Student: The target is the glycerol uptake operon antiterminator regulatory protein from Thermosipho.

Target sequence: MHPFIYPIVPAIRNLKMVEKIISTQVSSVFLLEGDIFEIKRACKKLKEHGKFVFVHVDLVEGIGKDKASVKLVKEFVGADGIITTRSNLIDFARKLDLMAIQRIFLIDSKAFQTGIEQVKKHKANFVEVLPGLIPELVRKIKEEIVQPIISGGLVTTKEQAKLLLENGAIGVSTSYEKLWDEF

Starting binder: MLISLDEFLEQVIKIYGDKLSDDLIEKLRKEIKKFQETGNMSDAAIQALYVDLEQIADDDGVEIDLF

Tutor: All structures and outcomes here are a model's predictions, plausible but untested.

Student: The first variant makes the binder edits M1S, I3M, D43W and Q47Y. M1 grazes target L137, and I3 bonds to the backbone of target L106 and D108. In helix 3, D43 hydrogen-bonds to target F105's backbone, and Q47 to target H56, D58 and R103. What happens?

Tutor: Predicted binding is much weaker, with no reliable pose. Two bulky rings may crowd these polar sites.

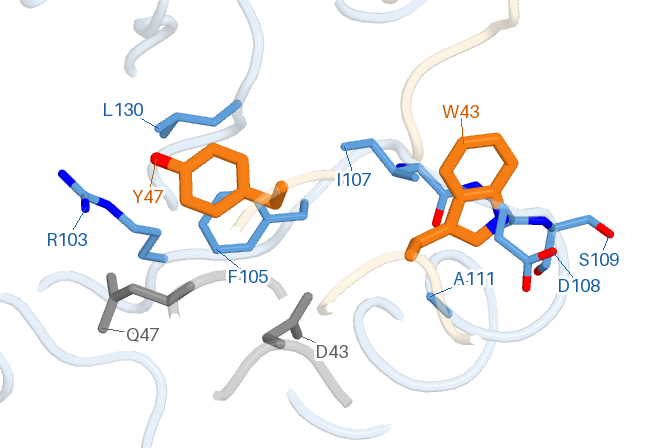
Q47Y and D43W near target R103 and F105, with old side chains gray, new ones orange and target residues blue. In every panel, a dashed line is a polar contact in that particular model; the text follows the consensus of the predictions, so the two can differ.

Student: What about L5I, M41Q, E54R and L66S? On the target, L5 touches I107, M41 touches D108, E54 pairs with R13, and L66 brushes L154.

Tutor: This is a far poorer predicted binder. R54 reaches target E33 but puts positive charge beside target R13, which also loses its salt bridge to binder D65. Repulsion probably contributes.

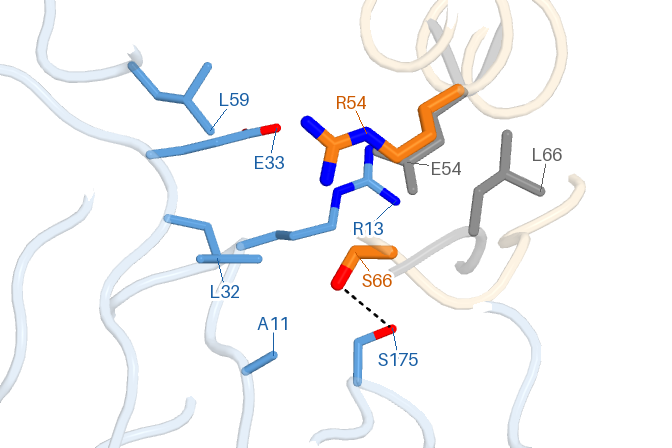
L66S and E54R near target R13, E33 and S175.

Student: And I3N, L5V, I15F and D43W? I3 and L5 lie against target I107, I15 against target L154, and D43 against target F105.

Tutor: It is expected to be a much weaker binder and finds no dependable pose. Tryptophan at 43 is again a suspect, as is lost hydrophobic cover over target I107.

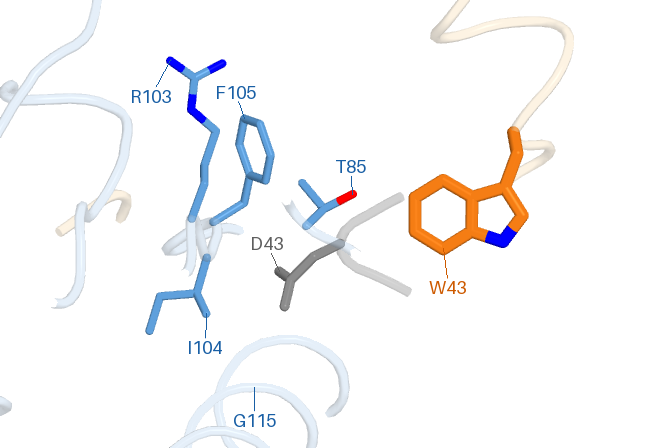
D43W near target T85, I104 and F105.

Student: Suppose we take D43N, D52N and F67L? D43 holds target F105's backbone, D52 has no lasting partner, and terminal F67 rests on target R13, R103 and L130.

Tutor: Predicted binding is far weaker. N43 lacks the backbone bond, and L67 only skims target L133. Even a similarly sized amide may substitute poorly for aspartate, though the edits are not separated.

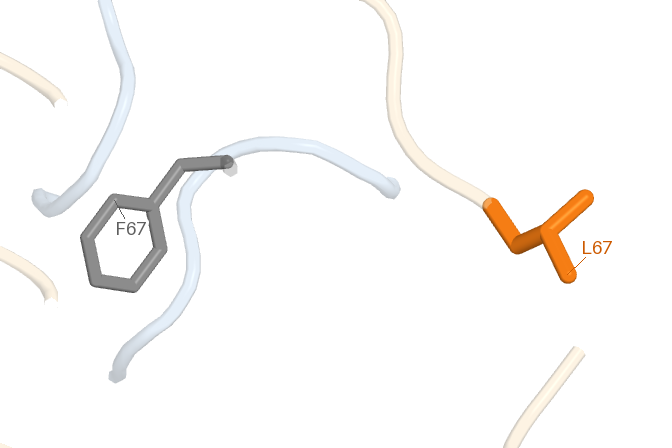
F67L, with no target residue close enough to draw.

Student: How about Q11D, E54K, D65P and F67Y? Q11 touches target L133, while E54, D65 and F67 surround target R13.

Tutor: The result is a much poorer predicted binder, without a settled pose. Removing both acidic partners of target R13 is a plausible cause.

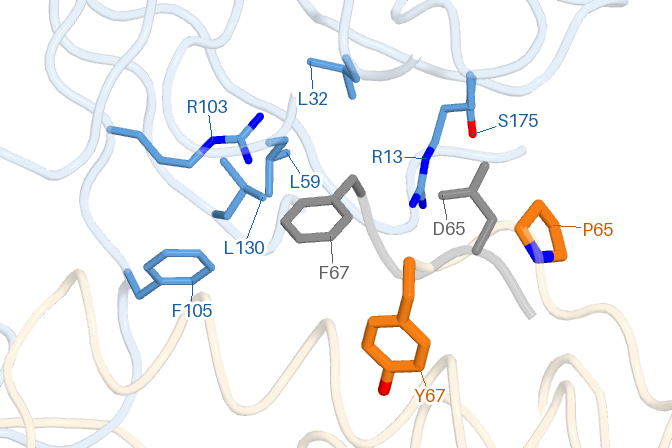
F67Y and D65P near target R13, R103 and S175.

Student: What of L2V, I3M, Q47E and F67L? Loop residues L2 and I3 lie along target L106 to S109, Q47 bonds to target H56, D58 and R103, and F67 touches target L130.

Tutor: Predicted binding is stronger, and all four edits carry forward into the running best. E47 forms a salt bridge with target R103, despite the nearby negative D58. V2 adds target D108, M3 reaches target L133 and I134, and L67 meets target F105. Charge pairing and wider hydrophobic cover may both help.

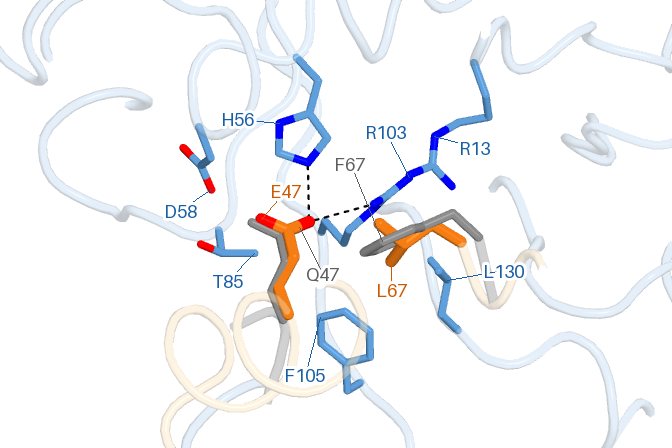
Q47E and F67L near target H56, R103 and F105.

Student: From there, M3Y, D43Q, A44H and D65W? On the target, M3 covers I107, D43 bonds to F105, A44 grazes R86, and D65 pairs with R13.

Tutor: That variant is expected to be a weaker binder. Q43 keeps the backbone bond and H44 bonds to target R86, but Y3 loses target L106 and I107, and W65 loses the salt bridge. The losses apparently outweigh the gains.

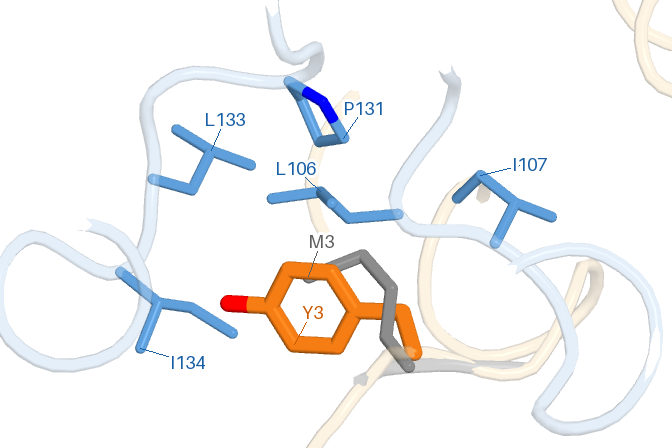
M3Y near target L106, I107 and L133.

Student: Consider M1V, D43F and I46L. M1 brushes target I134, D43 bonds to target F105, and I46, in helix 3, touches target F105 and I107. How does it fare?

Tutor: It is a poorer predicted binder. F43 spreads onto target A111, F112 and G115 but gives up the hydrogen bond, while L46 loses target I107. Extra packing seems insufficient compensation.

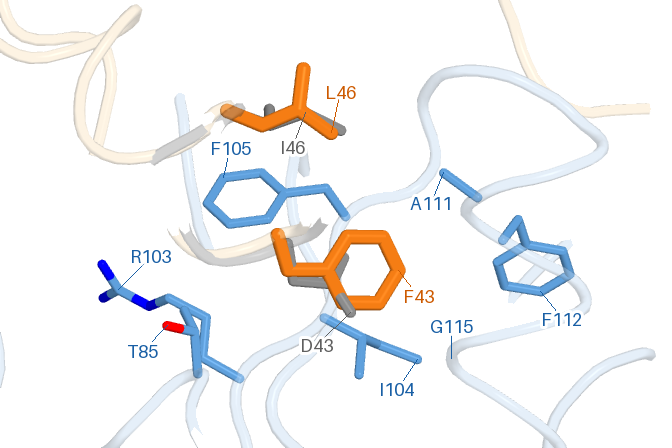
D43F and I46L near target F105, A111 and F112.

Student: And M3I, F8M, E47S and L67H? M3 touches target I134, F8 in helix 1 spans target I107, P131 and L154, E47 pairs with target R103, and L67 touches target F105.

Tutor: Predicted binding is much weaker. Of those partners, M8 keeps only L154, and S47 loses the salt bridge. H67 bonds to target R103, evidently without making up for the missing ring and acid.

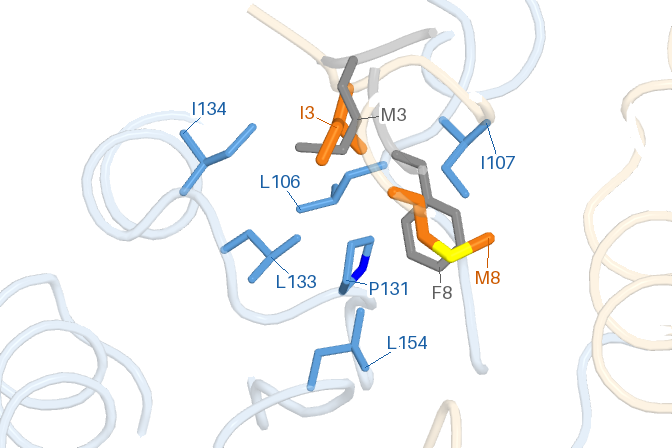
M3I and F8M near target I107, P131 and L154.

Student: What about F8M, A44S, Y50F and D65Q? Their present target partners include P131, R86 (faintly), F105 and R13, respectively.

Tutor: This is expected to be a far weaker binder, with no trustworthy pose. Losing F8's ring and D65's charge could explain it.

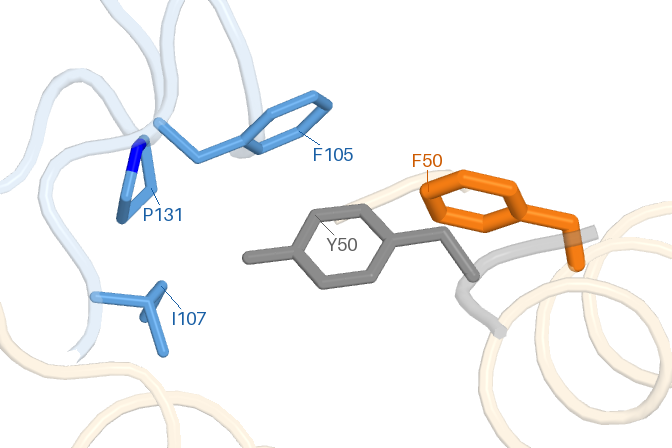
Y50F near target F105, I107 and P131.

Student: Then A44Y, I46Y and Y50I, all in helix 3? A44 hardly reaches target R86, I46 touches target F105 and I107, and Y50 touches target F105.

Tutor: We get a better predicted binder, and these edits join the running best. Y44 lies against target R86. Y46 keeps both partners, adds target A111 and hydrogen-bonds to target D108, while I50 retains target F105. Tyrosine's ring and hydroxyl plausibly suit a hydrophobic patch with a polar edge, though no edit earns sole credit.

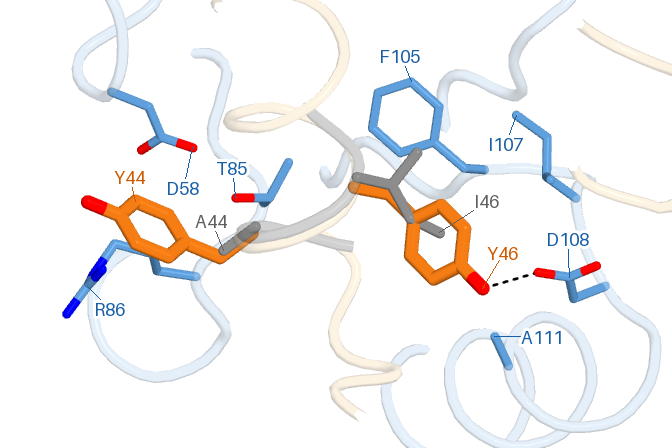
I46Y and A44Y near target R86, F105 and D108.

Student: On that design, M3F, Y46D and L67S? M3 covers target L133 and I134, Y46 bonds to target D108, and L67 now touches target R13, F105 and L130.

Tutor: Predicted binding is far weaker. F3 keeps its partners, but D46 loses target D108 and A111, and S67 makes only glancing contacts. Small polar residues probably cover these surfaces poorly.

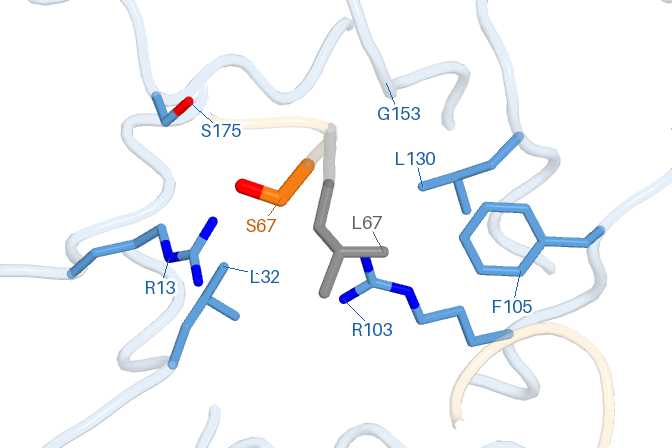
L67S near target R13, F105 and L130.

Student: How about F8A, Y46E, E54R and L67F? F8 and Y46 share target I107, while E54 and L67 share target R13.

Tutor: It is a much poorer predicted binder, lacking a credible pose. Two rings disappear, and like charges may meet at target D108 and R13.

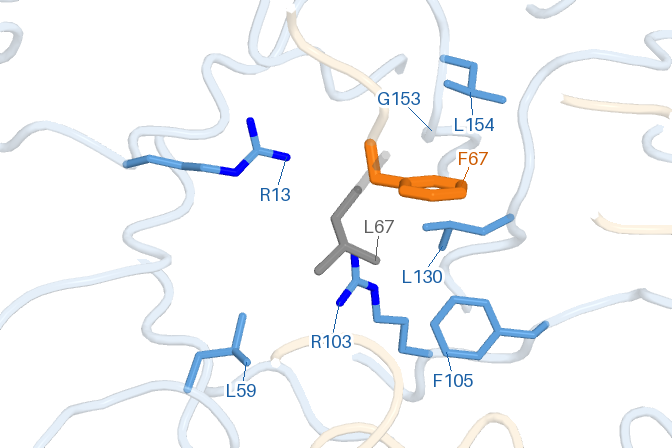
L67F near target R13, F105 and L130.

Student: And D43F, I50M and D65V? D43 and I50 contact target F105, and D65 bonds to target R13 and S175.

Tutor: Expect a much weaker binder, as no convincing pose emerges. Neither phenylalanine nor valine can reproduce the aspartates' side-chain bonds, which likely matters.

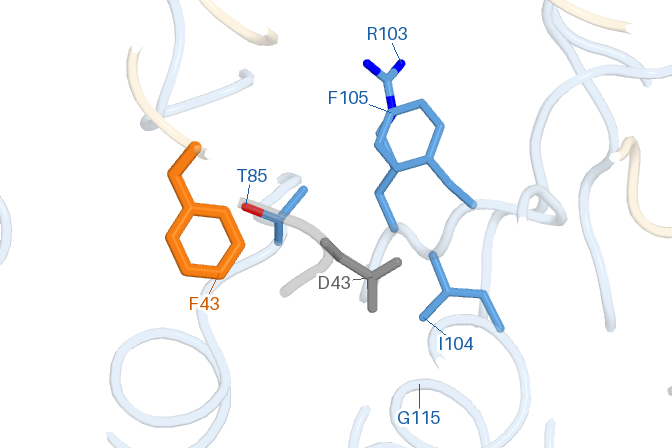
D43F near target T85, I104 and F105.

Student: What of M3I, Q36K, D43H and Y46I? M3 touches target L133, Q36 in helix 2 has no steady partner, and D43 and Y46 bond to target F105 and D108, respectively.

Tutor: Predicted binding is much weaker, and the pose is uncertain. Isoleucine works at 46 in earlier designs, so that reversion seems unlikely to be the whole explanation.

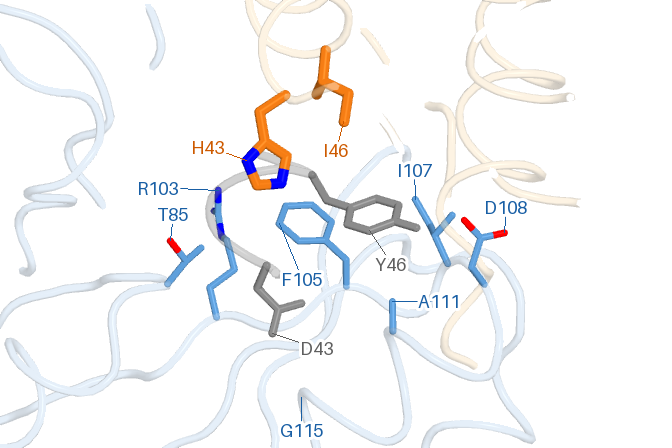
D43H and Y46I near target F105, I107 and D108.

Student: Suppose F8P, Y46D and E47D? F8 and Y46 cover target I107, and E47 pairs with target R103.

Tutor: This is a far poorer predicted binder, with no reliable placement. Proline may distort helix 1, and the shorter D47 may not reach target R103.

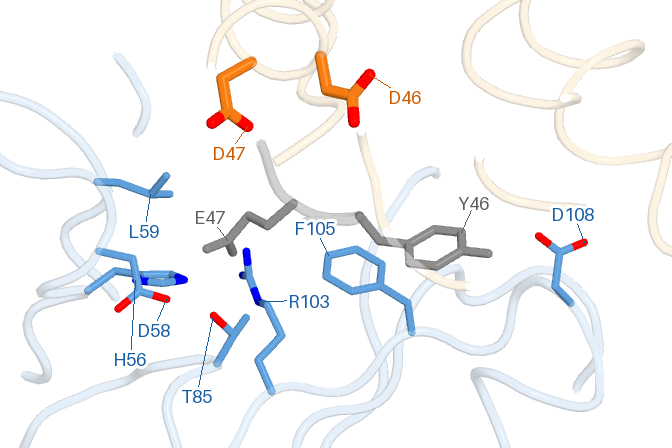
E47D and Y46D near target H56, R103 and F105.

Student: And M3F, E47I and L67G? M3 touches target I134, E47 bonds to target H56 and R103, and L67 rests on target L130.

Tutor: The variant is expected to be a much weaker binder, without a firm pose. Isoleucine cannot make those polar bonds, and glycine has no side chain to pack, so either could contribute.

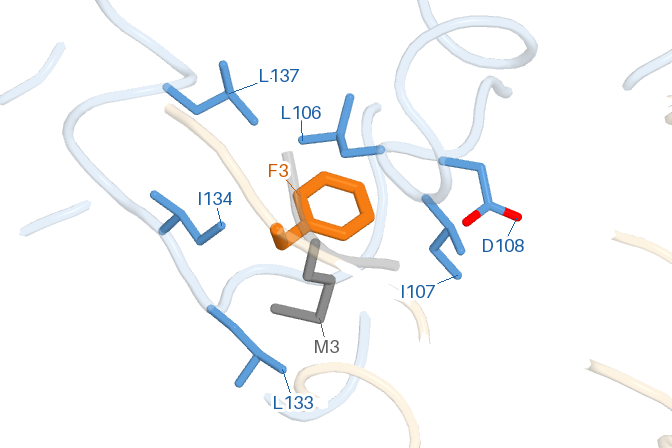
M3F near target I107, L133 and I134.

Student: What about M41L, E54T, D65E and L66M? Loop residue M41 touches target K110 and A111, E54 and D65 pair with target R13, and L66 touches target L154.

Tutor: Predicted binding is far weaker, with no clear pose. T54 removes one acid from beside target R13, but the cause remains unresolved.

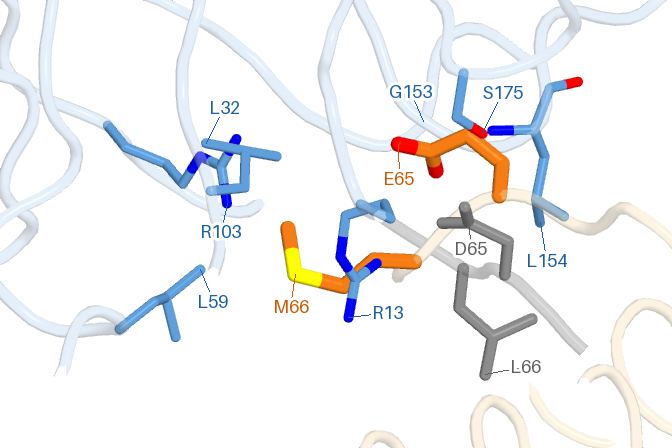
D65E and L66M near target R13, L154 and S175.

Student: Which design comes out best overall?

Tutor: The one carrying L2V, I3M, A44Y, I46Y, Q47E, Y50I and F67L. It is a far better predicted binder than the start, with a confidently modelled interface.

Final binder: MVMSLDEFLEQVIKIYGDKLSDDLIEKLRKEIKKFQETGNMSDYAYEALIVDLEQIADDDGVEIDLL

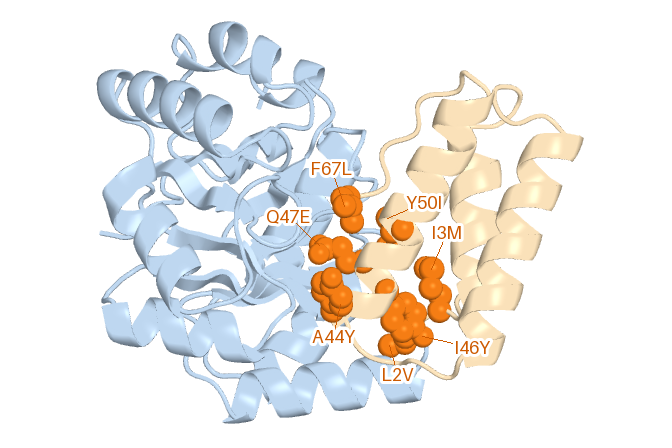
The whole final complex, with the target pale blue, the binder pale orange and side chains that differ from the start as orange spheres.

Student: So what does this target want?

Tutor: The predictions favor hydrophobic cover over target F105, I107, L130, P131, L133 and L154, supplied by binder M3, L5, F8, I15, Y46, I50 and L67. Polar anchors surround it: binder position 3's backbone and Y46's hydroxyl meet target D108, D43 meets target F105's backbone, E47 meets target H56 and R103, and E54 and D65 meet target R13.

They disfavor replacing D43, losing the ring at 8, acids at 46, short or nonpolar residues at 47, and positive charge at 54. Because edits always come in groups, each single-position preference remains an inference.